# A minibinder against 3-oxoacyl-[acyl-carrier protein] reductase

The starting design was an 87-residue minibinder that rested three strands and a helix against a helical surface of 3-oxoacyl-[acyl-carrier protein] reductase from leotiomyceta. All structures and binding effects described here were inferred by computation, not observed.

Target sequence: MRPLADITLDQWNMQVDLNIRGMLLLTQAVLSHLAPNSHIVNLSSVGARQGFPGSTVYSGTKSMIESFTRCWALELGPKYHCTVNAVEPGPTNTAGFTQSGPEFLENVQPLLDATPMGPRMAEPSEIAYAIAFLCEDKSSWITGACLPVNGGFSMP

Starting binder: MSKFTEVDPDDLDGYKKAQSATLFRKGKDKDSSINVTLYYNSDTGDWVLVFDDDDDDDKSAVFVGNFNDDFDDDDIKKAIFDYLSDN

Predicted starting complex, target first:
Amino acid sequence: MRPLADITLDQWNMQVDLNIRGMLLLTQAVLSHLAPNSHIVNLSSVGARQGFPGSTVYSGTKSMIESFTRCWALELGPKYHCTVNAVEPGPTNTAGFTQSGPEFLENVQPLLDATPMGPRMAEPSEIAYAIAFLCEDKSSWITGACLPVNGGFSMP
Amino acid sequence: MSKFTEVDPDDLDGYKKAQSATLFRKGKDKDSSINVTLYYNSDTGDWVLVFDDDDDDDKSAVFVGNFNDDFDDDDIKKAIFDYLSDN
């Protein structure tokens, strides 16, 4: 994460390649293999809708993912009977997240304190449950949605 | 012919998951699936695809390109096509 004044082209390219280019290319590559009643679930973030200091590029890429989700829902529903949704996690207890160092963890604490179901991070299994739900045939009337999964921190 | 360099799927230190997909096989008596995961290493710029077939205990992985120079956006499609053609 970097203040606006310190964002480098390398930081920009890294975030775009990881969050956007990889997602787009893999999704394109699997289109010809989509079965009827398939489900696509993209990984977004609370950062897609809510600004955070130092999060310019990351949060921007998550907003792009949500826009892609809506566009793909419109295109892939009629053609493939495929739903396209996103989940929007808040802070989640992953090894990479907790190893980010004390300054990062200190910046997360206000988010945890503001979370009605907290003060804690989500467990990865809680995010996975929401993803699995959106992949069930019973959820097939839900498409183009960006689902907050953040313990009530953000209610867009 | 698109032959991609094999990578050890258990040795992905420094890689992060960029995206994954589950491909369901048709024409079998039971459901089966292939998990395809795209990995990216931000330190090297390398992209790797990992295939994990539920009918096969072994994963396989192939290098599909490097973002700095010779990455062809179609190589991901080619790698998936080659895998599905062979399996």

From the binder's sheet, Lys16, Ala18 and Tyr40 touched the target's Leu18, while Leu38 and Trp47 covered its Gly22 and Leu23 met its Val30. On the binder's helix, Asp73 formed a salt bridge with the target's Arg21, and Ile76, Lys77 and Leu84 lay against its Leu25, Ala29 and His33, respectively. Each trial mutated the parent sequence, the best design up to that point, and was compared with it.

## The binder's helix and nearby strands

Trial 1 put glutamate in place of Asp52 and valine in place of Lys77, and the variant underperformed in silico. Asp52, on the third strand, had made no lasting target contact, whereas Lys77 had touched the target's Ala29. The variant could not be placed reliably, and neither mutation could be blamed alone.

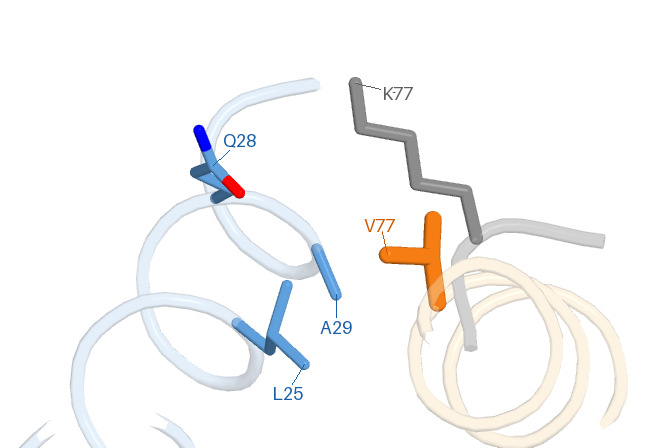
Valine in place of Lys77 near target Leu25, Gln28 and Ala29, with the old side chain gray, the new one orange and target residues blue. Throughout, dashed lines are the polar contacts of just the one model drawn; only those that persist from model to model count as bonds in the text.

Trial 2, with glycine in place of Leu23 and glutamate in place of Asp73, was disfavored by the calculation. Glycine removed the side chain that had met the target's Val30, and glutamate lengthened the acid paired with its Arg21. Either might have mattered, but no dependable pose emerged.

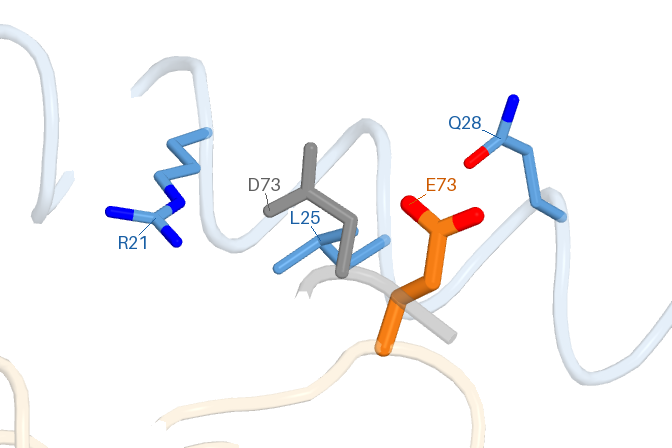
Glutamate in place of Asp73, with target Arg21, Leu25 and Gln28.

With leucine in place of Lys77, trial 3 was expected to be a much weaker binder. A hydrophobic residue might seem a natural partner for the target's Ala29, yet the binder lost its well-defined position.

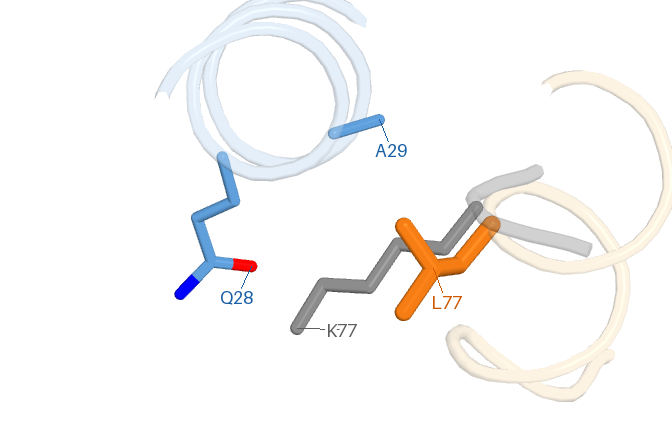
Leucine in place of Lys77, overlaid on the parent's pose, with target Gln28 and Ala29.

Isoleucine in place of Lys77, in trial 4, was computed to be unfavorable and again left the placement uncertain. All the replacements tried here were branched and uncharged. Lysine may have fitted because its flexible chain could touch the target's Ala29 while keeping a charged tip in water.

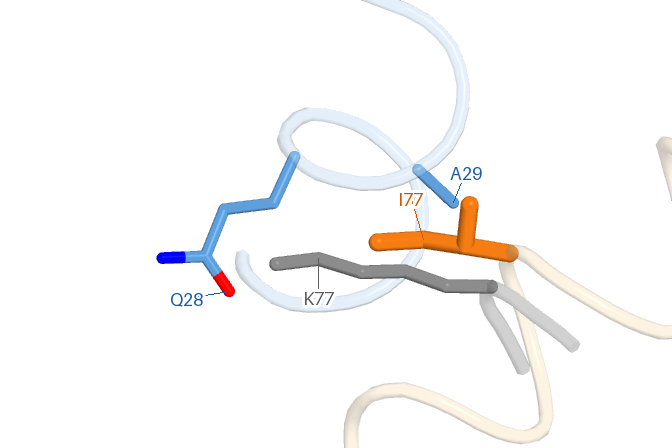
Isoleucine in place of Lys77, with target Gln28 and Ala29.

Trial 5 introduced tryptophan in place of Asp73, and the modelled interaction got weaker. A bulky, neutral ring could not reproduce the salt bridge to the target's Arg21 and may have been crowded beside its Leu25. No reliable pose was available to confirm this.

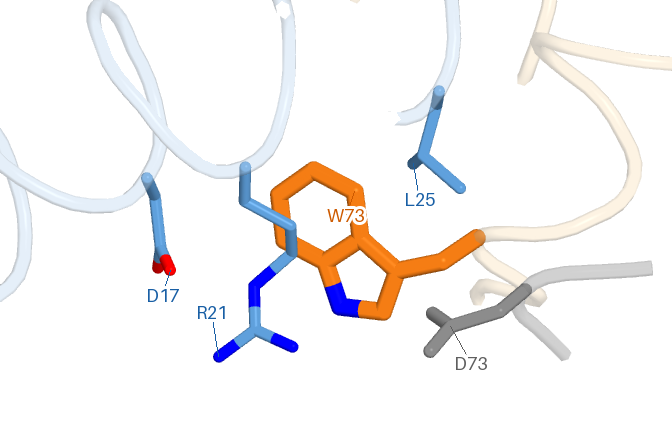
Tryptophan in place of Asp73, with target Asp17, Arg21 and Leu25.

Trial 6 combined tyrosine in place of Ala18 with phenylalanine in place of Asp73 and was strongly disfavored by the calculation. Both rings replaced small residues that had touched the target, at its Leu18 and Arg21, respectively. Crowding or lost charge could have been responsible, but the binder's position was unresolved.

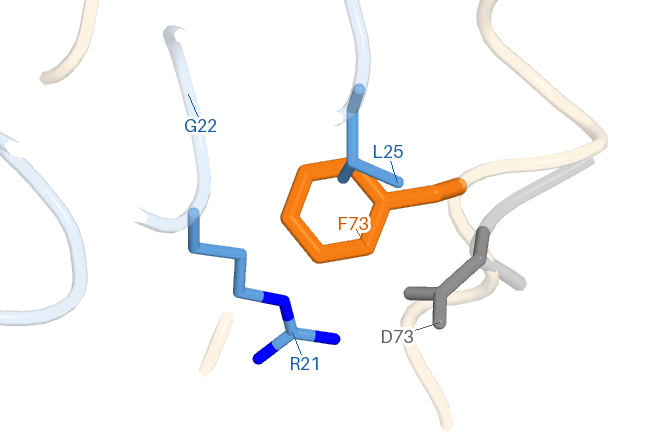
Phenylalanine in place of Asp73, overlaid on the parent's pose, with target Arg21, Gly22 and Leu25.

## The face of the sheet and its loops

Trial 7 placed tyrosine in place of Trp47 and outperformed the parent sequence in silico. Tryptophan, on the third strand, had lain against the target's Asp17 and Gly22. The smaller tyrosine kept the Gly22 contact, reached the target's Leu18 and hydrogen-bonded to the backbone of its Asp17.

The binder also shifted, giving up contacts from its Lys16 and Ser42. Its Lys17 now met the target's Leu43, its Ala18 formed a backbone hydrogen bond with that same residue, and its Gln19 bonded to the target's Thr27. The benefit may have come largely from this engagement of a target strand. Tyr47 was carried forward.

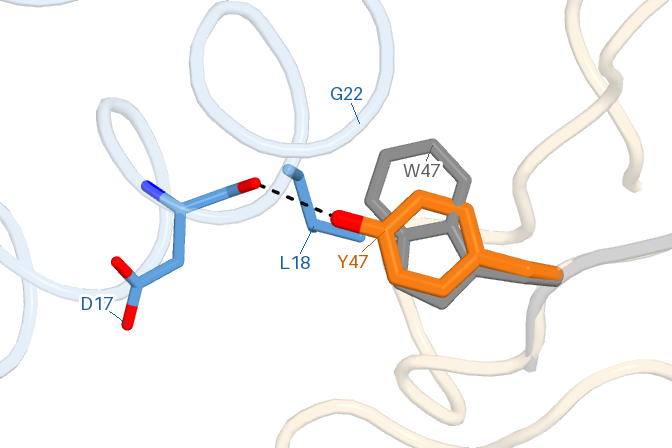
Tyrosine in place of Trp47, the old binder overlaid on the new pose, with target Asp17, Leu18 and Gly22.

With serine in place of Leu38, trial 8 was expected to be a much stronger binder. Leucine, on the second strand, had pressed against the target's Gly22 and Leu26, whereas serine only grazed Leu26. The binder's Phe67 traded the target's Met14 for Gly22, and Tyr47 lost both its Gly22 contact and its bond to Asp17.

These contacts did not readily explain so large a gain. Possibly the smaller residue let the sheet settle more comfortably against the target's helix. Ser38 joined the parent sequence.

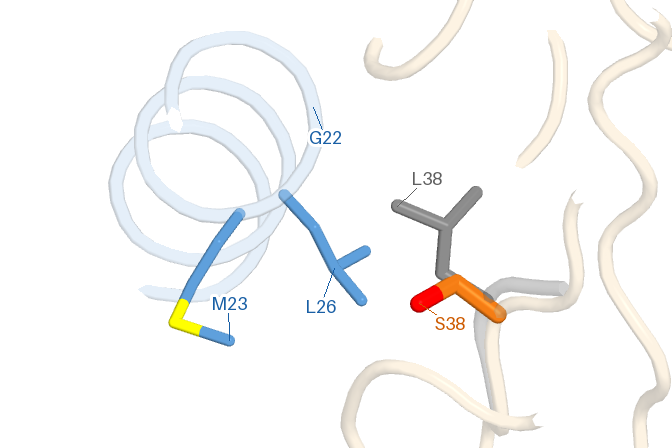
Serine in place of Leu38, with target Gly22, Met23 and Leu26.

Trial 9, with threonine in place of Ala21 and glutamate in place of Phe71, underperformed by a wide margin in silico. Ala21, on the first strand, had touched the target's Val30, while threonine bonded to its Asn42. The loop residue Phe71 had brushed the target's Arg21 and Leu25, but glutamate found no steady partner. The pose moved, and the backbone bond to the target's Leu43 passed from binder Ala18 to Ser20. This slip in strand alignment may have been costly, whichever mutation caused it.

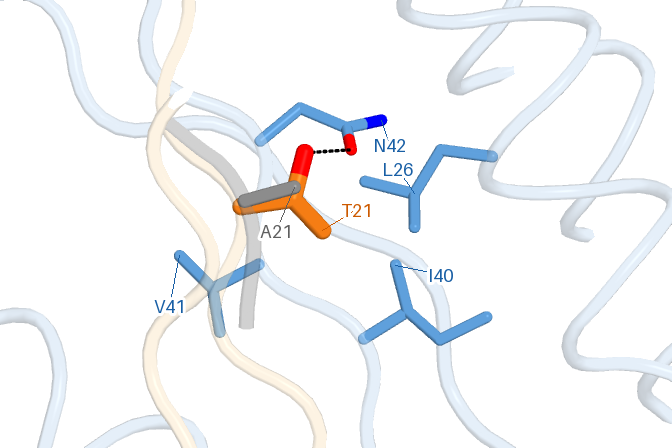
Threonine in place of Ala21, the old binder overlaid on the new pose, with target Leu26, Ile40, Val41 and Asn42.

In trial 10, alanine in place of Leu23 and alanine in place of Phe51 were together computed to be highly unfavorable. Leu23 had covered the target's Val30 and His33, while Phe51 had no regular target contact and may have supported the binder's own fold. With no trustworthy pose, the two effects could not be separated.

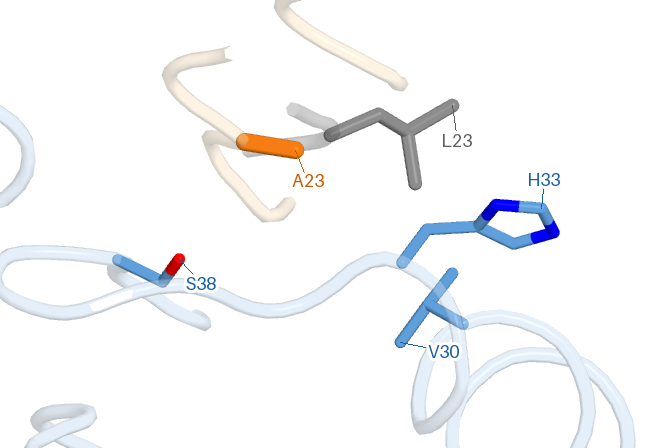
Alanine in place of Leu23, overlaid on the parent's pose, with target Val30, His33 and Ser38.

When trial 11 put lysine in place of Ser42, the modelled interaction got much weaker. This loop serine had only skimmed the target's Met14 and Leu18, and lysine made fuller contact with Met14. However, the binder moved: its Lys17 and Ala18 let go of the target's Leu43, and its Gln19 bonded there instead. As in trial 9, a new local contact came with a changed strand alignment.

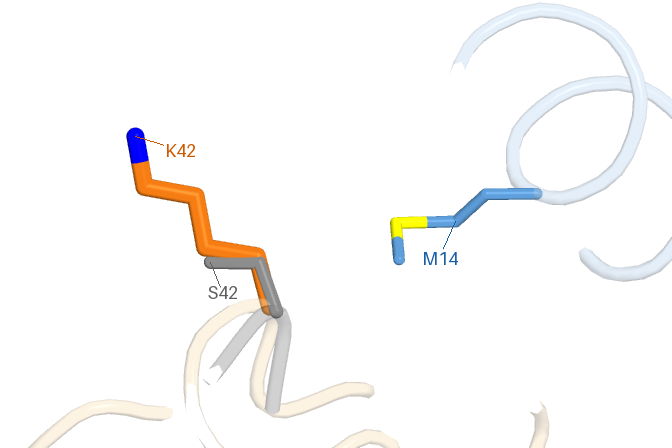
Lysine in place of Ser42, the old binder overlaid on the new pose, with target Met14.

## The first strand and the flanking loops

Trial 12 brought threonine in place of Ser20 and asparagine in place of Thr22, and the pair was favored by the calculation. Both first-strand positions kept their backbone hydrogen bonds, to the target's Val41 and His39, respectively. Threonine, with its extra methyl group, now reached the target's Ile131, and asparagine lay against its His39 and Cys135. The binder's Phe24 also moved from the target's His33 and Ala35 to its Asn37 and Ser38.

Adding side-chain packing to an intact strand pairing plausibly accounted for the gain, though neither mutation was tested alone. Both were retained.

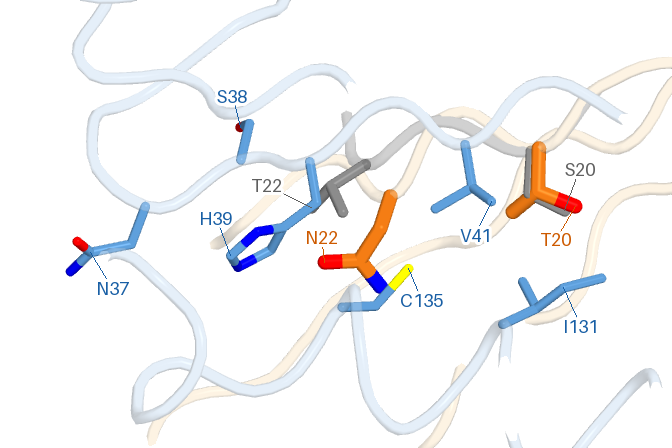
Threonine in place of Ser20 and asparagine in place of Thr22, with target His39, Val41, Ile131 and Cys135.

Glutamate in place of Leu23 made trial 13 a weaker binder in the prediction. The residue left the target's Val30 and His33, touching its Ser38 and forming a backbone bond with its Ala35, while binder Phe24 lost its hold on the target's loop. Together with the earlier glycine and alanine variants, this suggested a need for a sizeable hydrophobic side chain here.

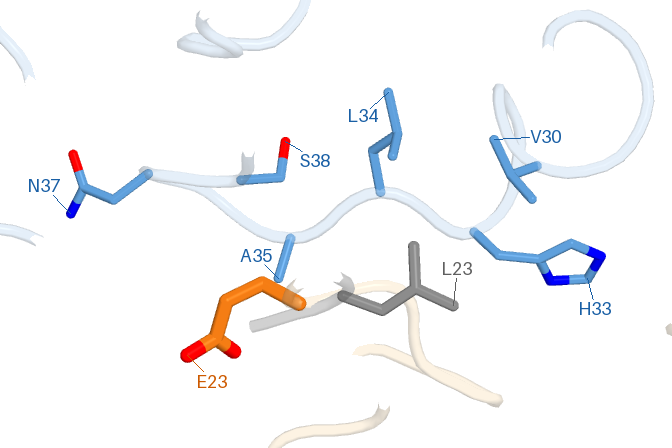
Glutamate in place of Leu23, with target Val30, His33, Ala35 and Ser38.

Trial 14, with serine in place of Asp72, performed about as well as the parent sequence in silico and was not adopted. The loop aspartate had no stable partner, and serine merely brushed the target's Leu25. Binder Ile76 and Lys77 gained contact with the target's Ala29, but Leu23 left its Val30 and Asp73 lost the salt bridge. That bridge was apparently dispensable in this setting.

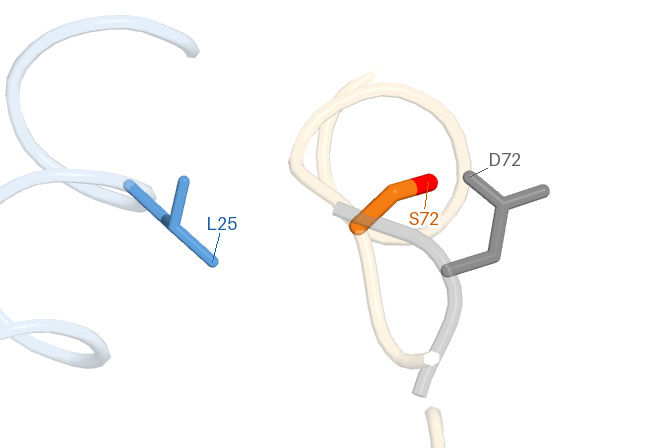
Serine in place of Asp72, with target Leu25.

In trial 15, glutamate in place of Phe67 was computed to be unfavorable. The ring had stretched from a binder loop across the target's Asp17, Leu18 and Arg21. Glutamate still made contacts but brought a negative charge close to Asp17, and repulsion probably contributed. The Asp73 salt bridge and the contact between binder Leu23 and target Val30 also disappeared.

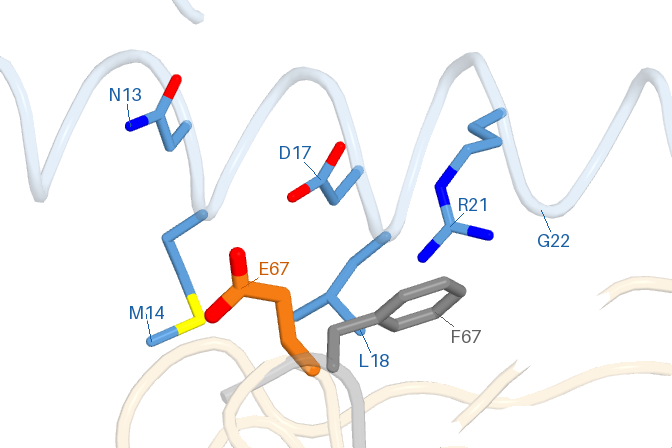
Glutamate in place of Phe67, with target Met14, Asp17, Leu18 and Arg21.

Trial 16 again put lysine in place of Ser42, and the modelled interaction was essentially unchanged. Like serine, lysine only grazed the target's Met14 and Leu18, and the pose held. Thr20 and Asn22, absent in trial 11, may have anchored the strand well enough to tolerate it. Ser42 was kept.

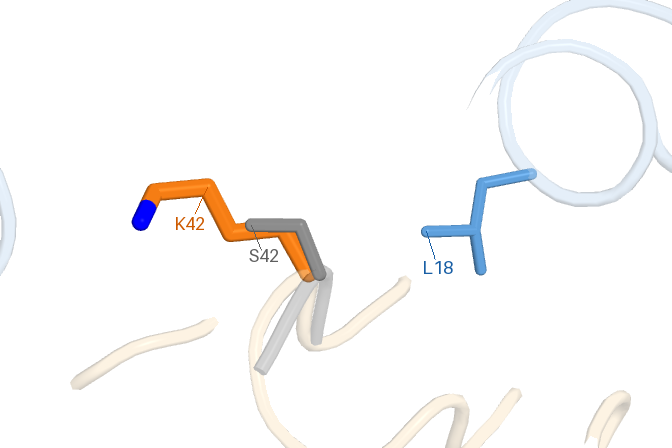
Lysine in place of Ser42, with target Leu18.

With glycine in place of Lys17, trial 17 underperformed in silico. Lysine had rested against the target's Leu43, which glycine scarcely reached, and binder Leu23 lost contact with the target's His33. Glycine probably both removed useful packing and made the strand more flexible.

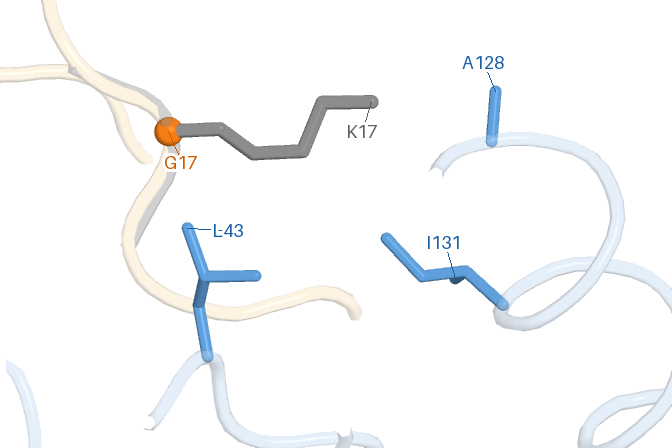
Glycine in place of Lys17, with target Leu43, Ala128 and Ile131.

Trial 18 used proline in place of Phe24 and proline in place of Phe67, a combination disfavored by the calculation. Pro24 still touched the target's Asn37, but the backbone hydrogen bond to its Ser38 gave way to simple packing, consistent with proline's lack of an amide hydrogen. Pro67 kept the target's Asp17 and Leu18 but not its Arg21. Either loss could have mattered.

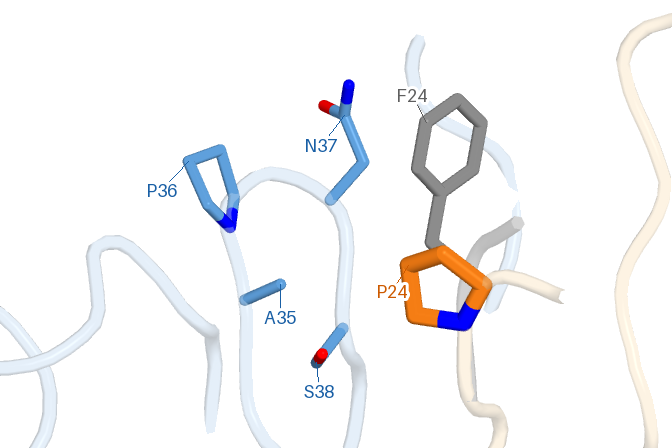
Proline in place of Phe24, with target Ala35, Pro36, Asn37 and Ser38.

## The assembled interface

The best design was that of trial 12, carrying Thr20, Asn22, Ser38 and Tyr47. It had a confidently modelled interface and was expected to be a much stronger binder than the starting design.

Final binder: MSKFTEVDPDDLDGYKKAQTANLFRKGKDKDSSINVTSYYNSDTGDYVLVFDDDDDDDKSAVFVGNFNDDFDDDDIKKAIFDYLSDN

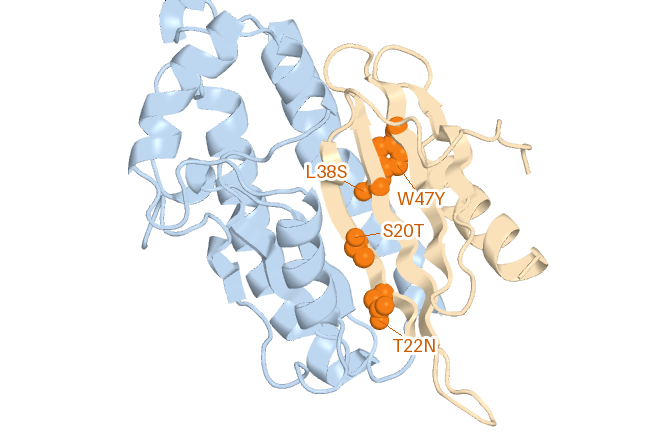
The final complex, with the target pale blue, the binder pale orange and side chains that differ from the start as orange spheres.

## What the target wants from a binder

The predictions favored a strand paired with the target's own, with backbone bonds from binder positions 18, 20 and 22 to target Leu43, Val41 and His39. Its side chains supplied the packing: lysine at 17 against target Leu43, threonine at 20 with asparagine at 22 toward target Ile131 and Cys135, and leucine at 23 over target Val30 and His33. Binder Gln19 added hydrogen bonds to target Thr27 and Asn42.

Over the target's helix, the calculation preferred less bulk near Gly22, with serine at binder position 38 and tyrosine at 47, which finally bonded to the Gly22 backbone. It also favored phenylalanine at 67 and, on the starting design, aspartate at 73 and lysine at 77.

The predictions argued against acids facing target Asp17 or Val30, glycine in the pairing strand, tryptophan at binder position 73 and branched hydrophobic residues at 77. They also disfavored changes that gained a local contact while pulling the paired strands out of alignment.